Scientist: The binder covers an exposed strand of a barstar family protein from an Erysipelotrichia bacterium, along with an adjoining isoleucine-rich patch.

The target sequence is: MNIYILNGKMFTTKKEAYSYLKRILPLPTYFSNNLDSLYDCLVDYLQNATIILINQKDLLDNLNDYGKNIIDVFEDVTKNVENFTFIKQ

The starting minibinder, 90 residues long, is: MNIRVRFESDNEEFLEEEFKVALLYILRILRKEVLEDPRGKIGRFFRAVDEVREALLQQLGGRSDRIRRVVDRILKEEKEDFERYIERRR

Structure prediction before any mutation:
């Protein structure tokens, strides 16, 4: 079982968000720091994973609509990947 | 059970919060698995908790004795709560 804790307070800018995601998640080296690449990489590499996002308000406060789009990517992956769990707190 | 947990923050307060969330989530899963297993026993839960402690503290390394003490306190409390739960049910 693989559990990944994402802290919304670490999503301070788009650049920092992707740097943070690359440090936590097992994303491949070809990950292109954009939402489409994030979706594709999660689908391909994060099977049997549990992602727990804490402090989502801070993520949304820092990144506004882009933060919502990041959250939507994780939610969309749950629809297409068996045993991918996304929890917001 | 083979559990791998990933979190990282530059700030010790953030890291402590992330450890607590990970620990409580894992303990909830382990507790559920023991209770749902017809052969589940309190001893199996305690062994699983010890394994989780070892895995989490290995990721912490030597970074913070404060976080280590918080983890140990939470684990002690969860073991005691599980014991009380089991005793009340039988």
């Amino acid at each position: 079982m693989n559990i990944y804790i994402l802290n919304g307070k670490m999503f301070t800018t788009k650049k920092e968000a992707y740097s943070y995601l690359k440090r936590i998640l097992p994303l491949p080296t070809y990950f292109s720091n954009n939402l489409d690449s994030l979706y594709d990489c999660l689908v391909d590499y994060l099977q049997n994973a549990t992602i727990i996002l804490i402090n989502q308000k801070d993520l949304l406060d820092n990144l506004n609509d882009y933060g919502k789009n990041i959250i939507d990517v994780f939610e969309d992956v749950t629809k297409n990947v068996e045993n991918f769990t996304f929890i917001k707190q | 059970m083979n559990i791998r947990v990933r979190f990282e923050s530059d700030n010790e307060e953030f890291l402590e919060e992330e450890f607590k969330v990970a620990l409580l989530y894992i303990l909830r899963i382990l507790r559920k698995e023991v209770l749902e297993d017809p052969r589940g026993k309190i001893g199996r839960f305690f062994r699983a908790v010890d394994e989780v402690r070892e895995a989490l503290l290995q990721q912490l390394g030597g970074r913070s004795d404060r976080i280590r003490r918080v983890v140990d306190r939470i684990l002690k409390e969860e073991k005691e709560d599980f014991e009380r739960y089991i005793e009340r049910r039988r």

How do they fit together?

Colleague: The binder's first strand pairs with the backbone of target Met1, Ile3 and Ile5, while its first helix lies across the sheet, reaching target Lys9 and Met10. All structures here are computed, and every verdict on binding is a prediction drawn from them, not a measurement.

Scientist: Each step starts from the incumbent, the best design so far. What happens with binder Val21 to Gln, in the first helix against target Ile52 and Ile54?

Colleague: The change is predicted to weaken binding. Glutamine keeps target Ile54 and hydrogen-bonds to Gln89 but loses Ile52. A polar amide probably suits this greasy patch less well than valine.

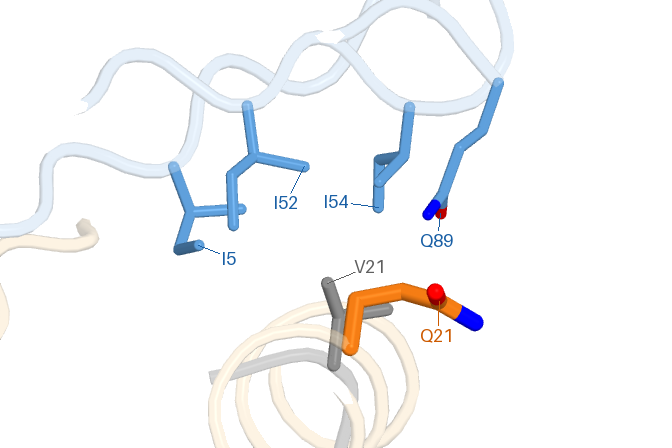
Binder Val21 to Gln, with the old side chain gray, the new one orange, and target Ile5, Ile52, Ile54 and Gln89 blue. Throughout, dashed lines are the polar contacts of just the one model drawn; a bond that most other predictions lack is treated as absent in the text.

Scientist: What about Val21 to Ala with Tyr25 to Asp? The tyrosine, a helical turn along, covers target Ile3, Thr50, Ile52 and Ile87.

Colleague: That is a poorer predicted binder. Ala21 only grazes target Gln89, and Asp25 hydrogen-bonds to it. Lost hydrophobic coverage is the likely cost, though the changes cannot be separated.

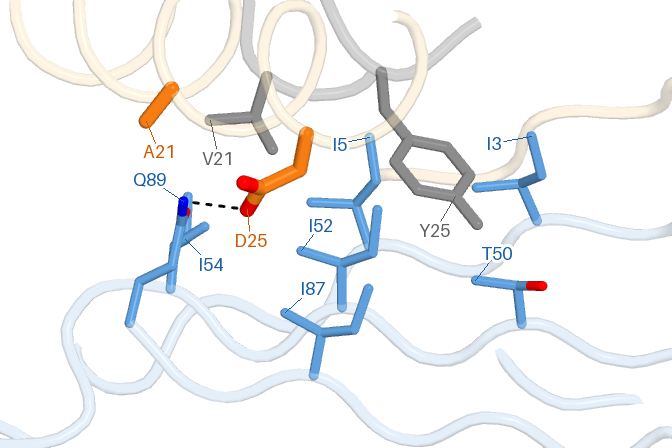
Val21 to Ala and Tyr25 to Asp, near target Ile3, Ile52, Ile87 and Gln89.

Scientist: Take Arg4 to His with Glu18 to Met. Binder Arg4 pairs with the backbone of target Met1 and Ile3; helical Glu18 touches target Ile5 and hydrogen-bonds to Asn7.

Colleague: Together they are predicted to be deleterious. His4 preserves the pairing, while Met18 keeps target Ile5 but loses Asn7. That missing polar contact may contribute.

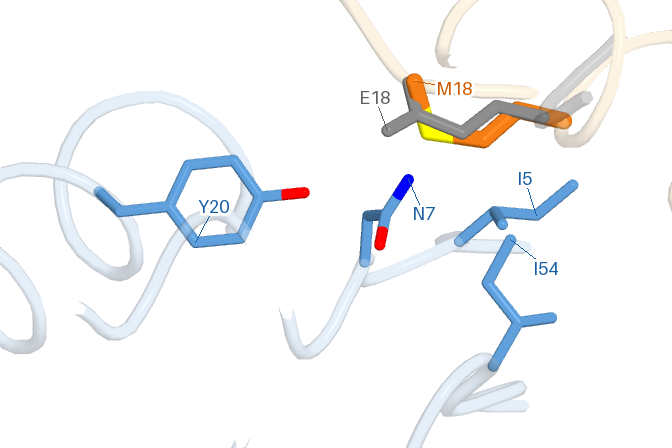
Glu18 to Met, near target Ile5 and Asn7.

Scientist: And Phe14 to Gln? That ring, early in the binder's first helix, rests against target Lys9 and Met10.

Colleague: Binding is predicted to weaken. Glutamine only brushes target Asn7, Lys9 and Met10, presumably lacking the broad nonpolar face that suits methionine and the carbon stem of lysine.

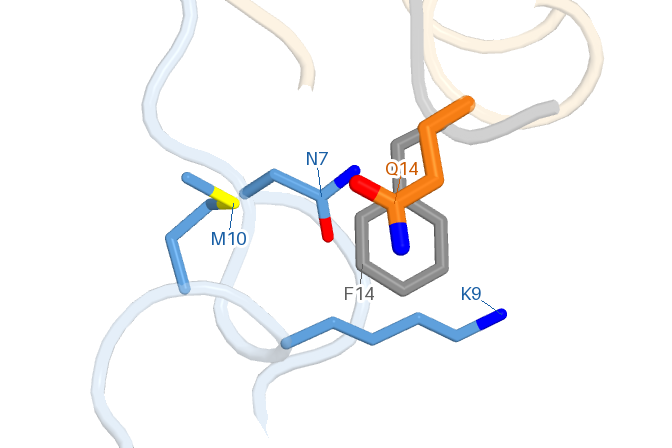
Phe14 to Gln, beside target Asn7, Lys9 and Met10.

Scientist: Suppose Asp10 to Phe, at a binder loop position without lasting contact, accompanies Tyr25 to Leu over the isoleucine patch.

Colleague: The result is a poorer predicted binder. Phe10 finds no partner, and Leu25 touches target Ile52, Ile87 and Gln89 but loses Ile3 and Thr50. Binder Phe14 also loses its contacts. Leucine may be too small, although the loop change could matter too.

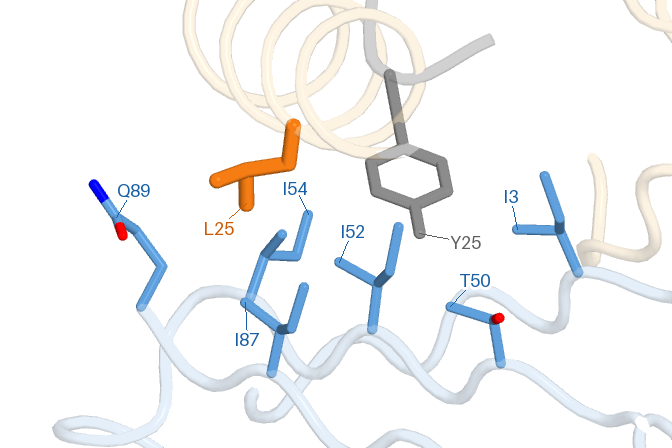
Tyr25 to Leu, among target Ile3, Thr50, Ile52 and Ile87.

Scientist: How does Glu17 to Arg fare? This helical glutamate touches target Ile54 and hydrogen-bonds to Asn55.

Colleague: It is predicted to weaken binding greatly. No reliable arrangement of the complex emerges, so there are no new contacts to interpret. Repulsion from nearby target Lys9 is one possibility.

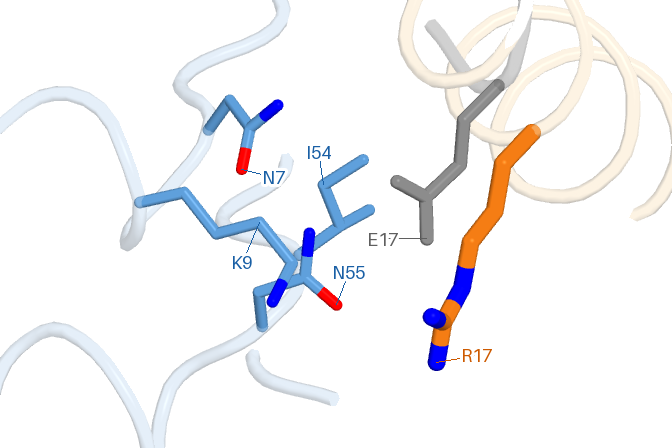
Glu17 to Arg, near target Lys9, Ile54 and Asn55.

Scientist: Consider Val5 to Ala with Tyr25 to Lys. Both old side chains meet target Ile3, from the strand and helix respectively.

Colleague: This is a much poorer predicted binder, again without a dependable placement. Shrinking one side chain and charging the other plausibly spoils the cover over the target's isoleucines.

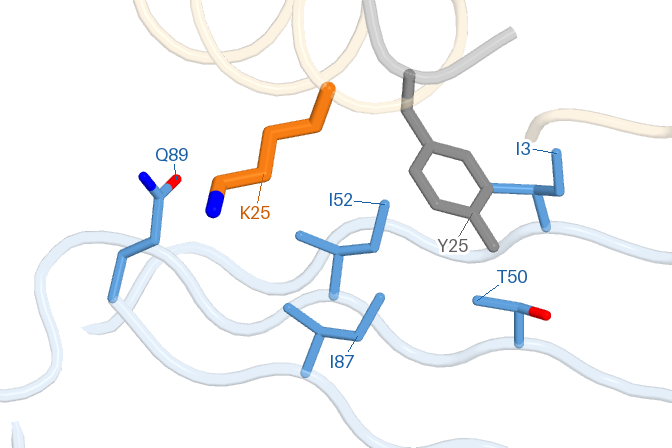
Tyr25 to Lys, near target Ile3, Ile52 and Ile87.

Scientist: What of Leu75 to Gly, in the binder's third helix, with no sustained target contact?

Colleague: It is predicted to strengthen binding, and this design becomes the incumbent. Gly75 also stays off the target. Elsewhere, binder Ile3 meets target Ile3, binder Arg6 reaches target Ile24, and binder Glu17 trades target Ile54 for a hydrogen bond to Asn7. Glycine usually destabilizes helices and might let the binder settle differently, but no direct contact explains the gain.

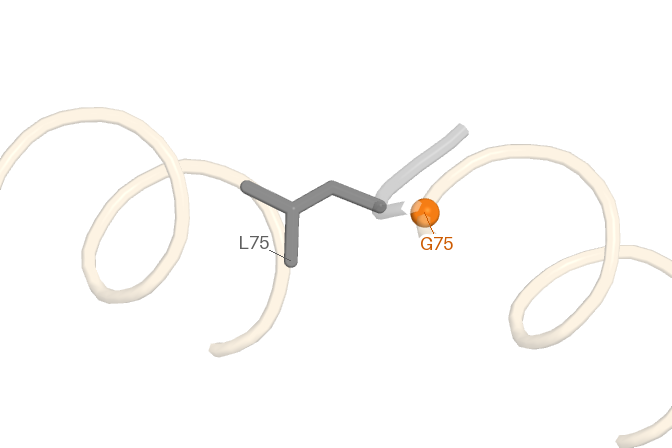
Leu75 to Gly, with no target residue close enough to draw.

Scientist: From there, what does Arg6 to Gln do? This strand arginine pairs with target Ile3 and Ile5, touches Tyr4 and Ile24, and hydrogen-bonds to the backbone of Arg23.

Colleague: The step is predicted to be deleterious. Glutamine retains the pairing and target Tyr4 but loses Ile24 and Arg23, suggesting that arginine's reach matters. A new salt bridge from binder Glu8 to target Arg23 apparently does not compensate.

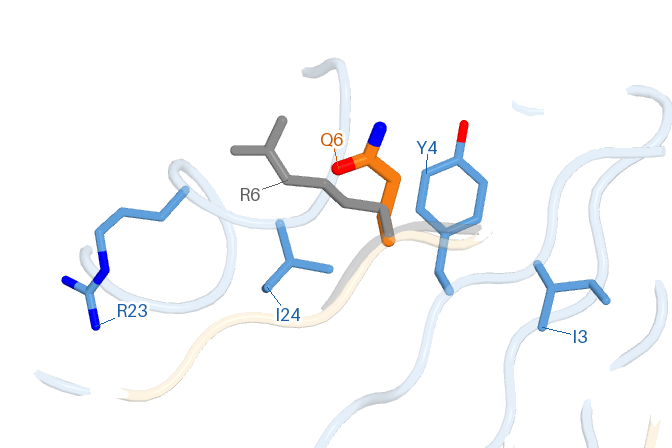
Arg6 to Gln, near target Tyr4, Arg23 and Ile24.

Scientist: On the same strand, what about Arg4 to Asn with Val5 to Ile? The arginine bonds to the target through its backbone, and the valine touches target Ile3.

Colleague: That gives a better predicted binder, so both changes join Gly75 in the incumbent. Asn4 keeps the pairing and adds a hydrogen bond to target Asn2. Binder Ile5 still meets target Ile3, while binder Val21 replaces Ala22 against target Ile5. The added bond, the bulkier hydrophobic side chain or both could be responsible.

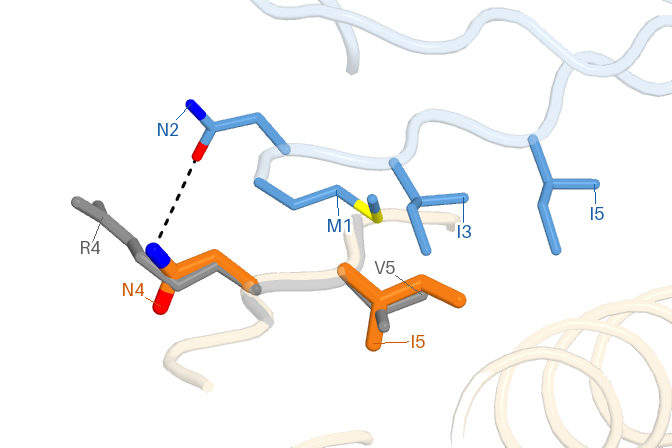
Arg4 to Asn and Val5 to Ile, alongside target Met1, Asn2, Ile3 and Ile5.

Scientist: And Ser9 to Asp, where the binder's loop just skims target Met10?

Colleague: Binding is predicted to weaken sharply. Aspartate skims the same methionine, so the local contact explains little. Binder Ile5 loses target Ile3, and binder Glu17 loses target Asn7, perhaps because an altered loop shifts both strand and helix.

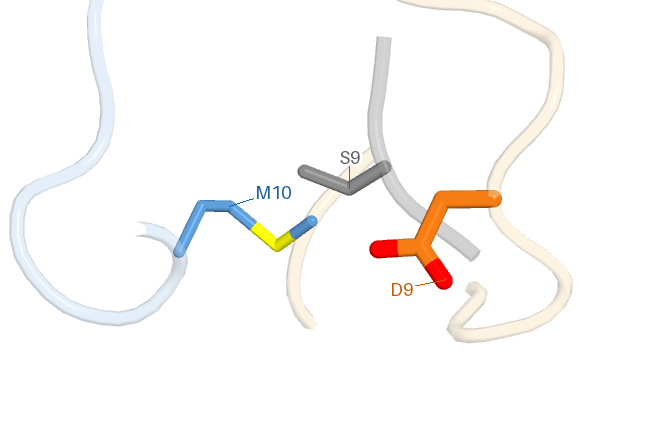
Ser9 to Asp, beside target Met10.

Scientist: What follows from Phe14 to Glu with Glu18 to Val? The ring lies against target Lys9 and Met10, the glutamate against target Ile5 and Asn7.

Colleague: The pair is predicted to be strongly deleterious. Glu14 hydrogen-bonds to target Asn7 but abandons the ring's partners, and Val18 keeps only target Ile5. Binder Glu17 also loses its bond to target Asn7 and a salt bridge to Lys9. Both packing and polar contacts seem to suffer.

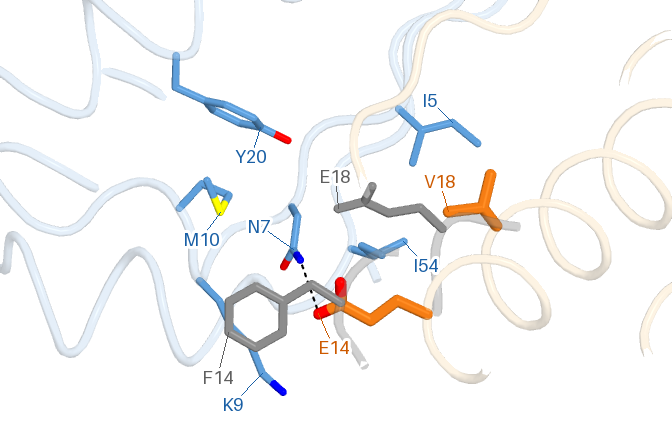
Phe14 to Glu and Glu18 to Val, near target Ile5, Asn7, Lys9 and Met10.

Scientist: How about Tyr25 to His with Ile26 to Val? The tyrosine spans the hydrophobic patch, while its neighbor scarcely reaches target Ile3.

Colleague: They make a far poorer predicted binder. Val26 does touch target Ile3, but His25 retains only target Ile52. The smaller, more polar ring probably cannot replace tyrosine's coverage, though its effect is not isolated.

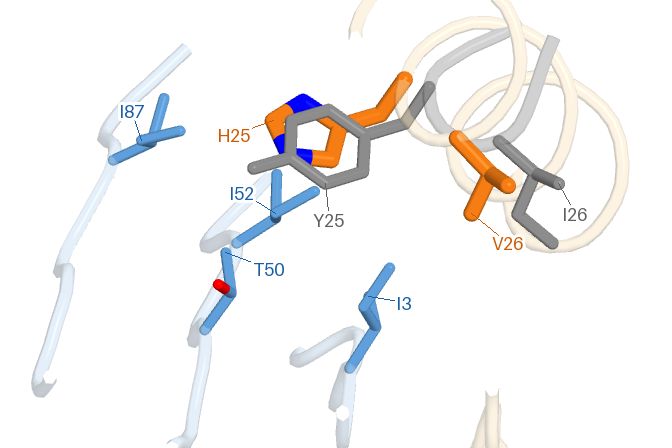
Tyr25 to His and Ile26 to Val, facing target Ile3, Thr50, Ile52 and Ile87.

Scientist: What about Arg6 to Met? In this incumbent, the arginine pairs with the target strand and leans on its Tyr4.

Colleague: The change is predicted to weaken binding substantially. Methionine keeps those contacts, so they do not explain it. As with glutamine here, a positive charge disappears and binder Glu17 loses target Asn7; either might matter.

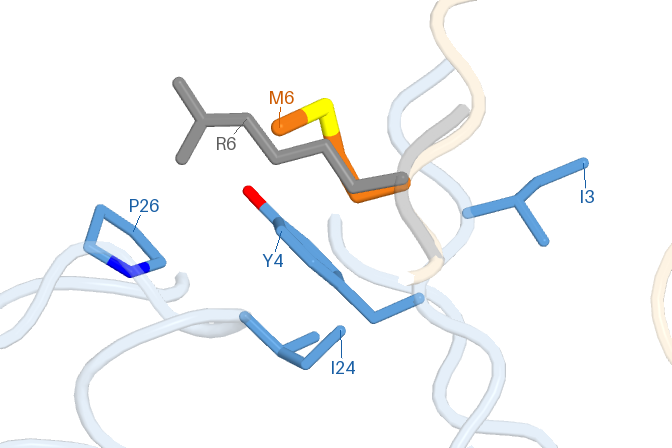
Arg6 to Met, near target Tyr4, Ile24 and Pro26.

Scientist: Take Glu18 to Val with Val21 to Ile. The glutamate meets target Ile5 and Asn7, and the valine sits among target Ile5, Ile52 and Ile54.

Colleague: Predicted binding is much weaker. Val18 touches target Ile5 and Ile54 but loses Asn7, while Ile21 exchanges target Ile5 for Gln89. Binder Phe14 leaves target Lys9 and Met10. Every replacement of Glu18 so far sacrifices its hydrogen bond, a plausible shared cost, though each has a companion change.

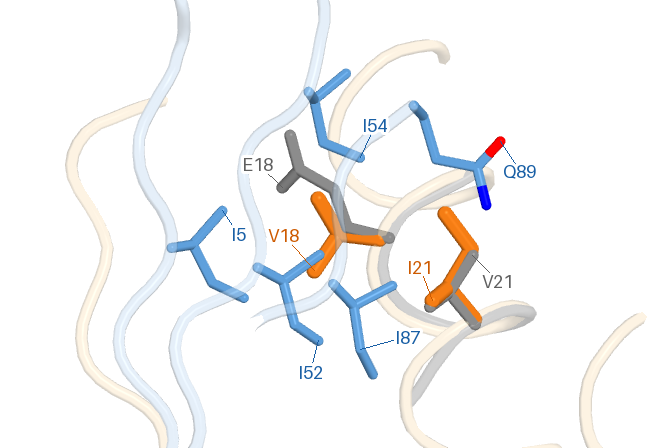
Glu18 to Val and Val21 to Ile near target Ile5, Ile52 and Ile54, with the old binder laid onto the new pose.

Scientist: And Glu17 to Leu? The glutamate now hydrogen-bonds to target Asn7 and Asn55 and forms a salt bridge with Lys9.

Colleague: It is predicted to be highly deleterious. Leucine rests on target Ile54 and makes none of those polar links. Since arginine also fares badly, this site likely favors a negatively charged hydrogen-bond acceptor.

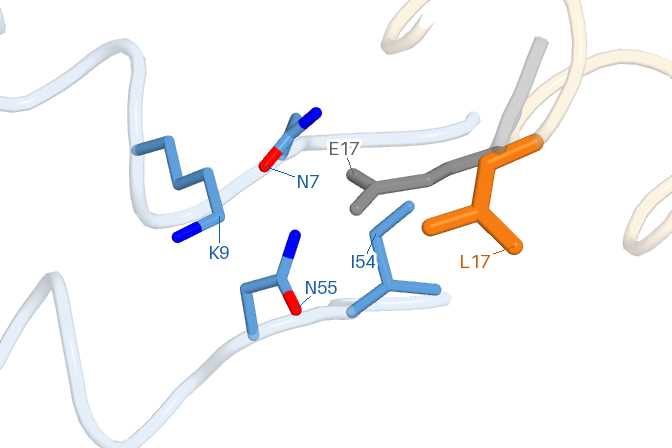
Glu17 to Leu, among target Asn7, Lys9, Ile54 and Asn55.

Scientist: Suppose Asn4 to Val comes with Glu17 to Trp. The old side chains bond to target Asn2 and to that polar cluster, respectively.

Colleague: That is a much poorer predicted binder, and its position on the target is uncertain. Neither replacement can reproduce the old side-chain bonding, and tryptophan may also crowd the site.

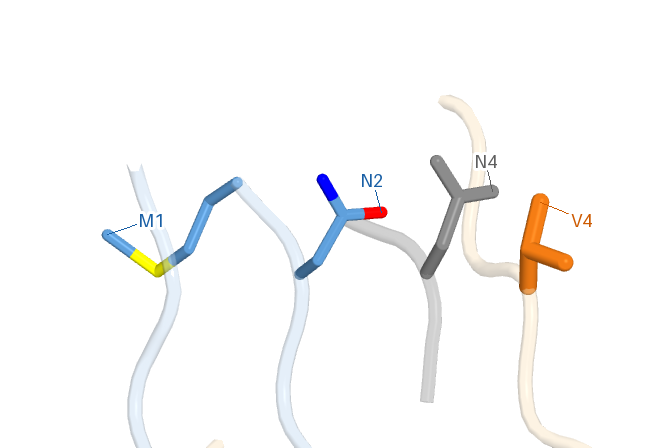
Asn4 to Val near target Met1 and Asn2, with the variant laid onto the earlier design's pose.

Scientist: What does binder Asn2 to Ile do? Its backbone pairs with target Met1 at the start of the strand.

Colleague: It is predicted to be roughly neutral, so the incumbent stays. Isoleucine keeps the same backbone bonding, which probably depends little on the side chain.

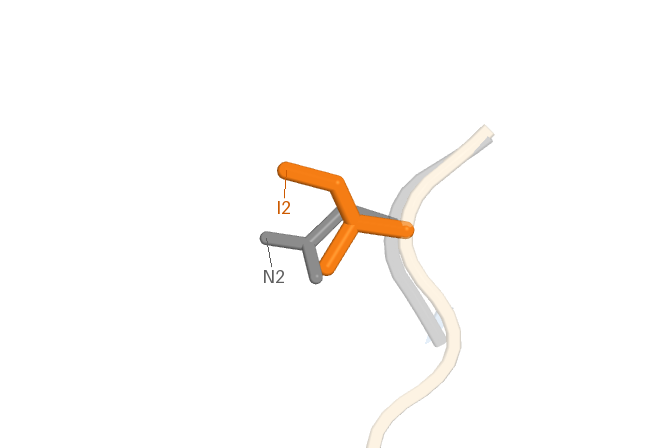
Binder Asn2 to Ile, with no target residue close enough to draw.

Scientist: And Asp10 to Leu with Phe19 to Val? Neither the loop aspartate nor the helical phenylalanine has a persistent target contact.

Colleague: Together they are predicted to weaken binding greatly. Leu10 gains target Met10 and Val19 stays off the target, while binder Glu17 loses target Asn7 and binder Val21 loses target Ile5. The cause is unclear, but the binder's loop shape or internal packing may be disturbed.

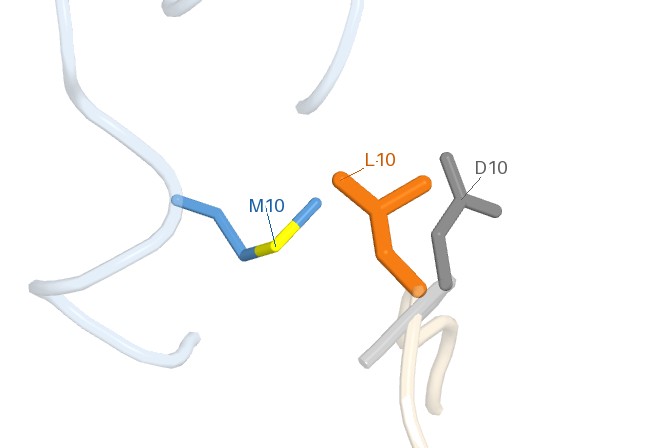
Asp10 to Leu, beside target Met10.

Scientist: Which design comes out best overall?

Colleague: The one carrying Arg4 to Asn, Val5 to Ile and Leu75 to Gly, a far better predicted binder than the starting design.

Its sequence is: MNINIRFESDNEEFLEEEFKVALLYILRILRKEVLEDPRGKIGRFFRAVDEVREALLQQLGGRSDRIRRVVDRIGKEEKEDFERYIERRR

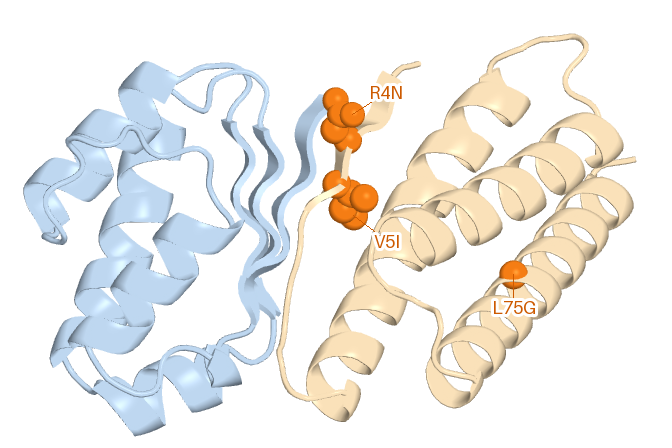
The final complex, with the target pale blue, the binder pale orange, and the changes Arg4 to Asn, Val5 to Ile and Leu75 to Gly as orange spheres.

Scientist: So what does this target want from a binder?

Colleague: The predictions favor a strand whose positions 2, 4 and 6 pair with the backbone of target Met1, Ile3 and Ile5. Binder position 2 tolerates isoleucine, Asn4 and Ile5 are favored as a pair, and position 6 prefers arginine to glutamine or methionine.

Along the binder's helix, they favor aromatic Phe14 against target Lys9 and Met10, with compact Val21 and broad Tyr25 over the isoleucines. The polar rim suits glutamates: binder Glu17 for target Asn7, Lys9 and Asn55, and binder Glu18 for target Asn7. The evidence for Glu18 and Tyr25 comes only from paired changes.

The predictions argue against small or polar replacements over the hydrophobic patch, nonpolar or positive residues at binder position 17, and aspartate at binder position 9. Positions with little or no target contact also deserve care, since changes there can move predicted binding in either direction.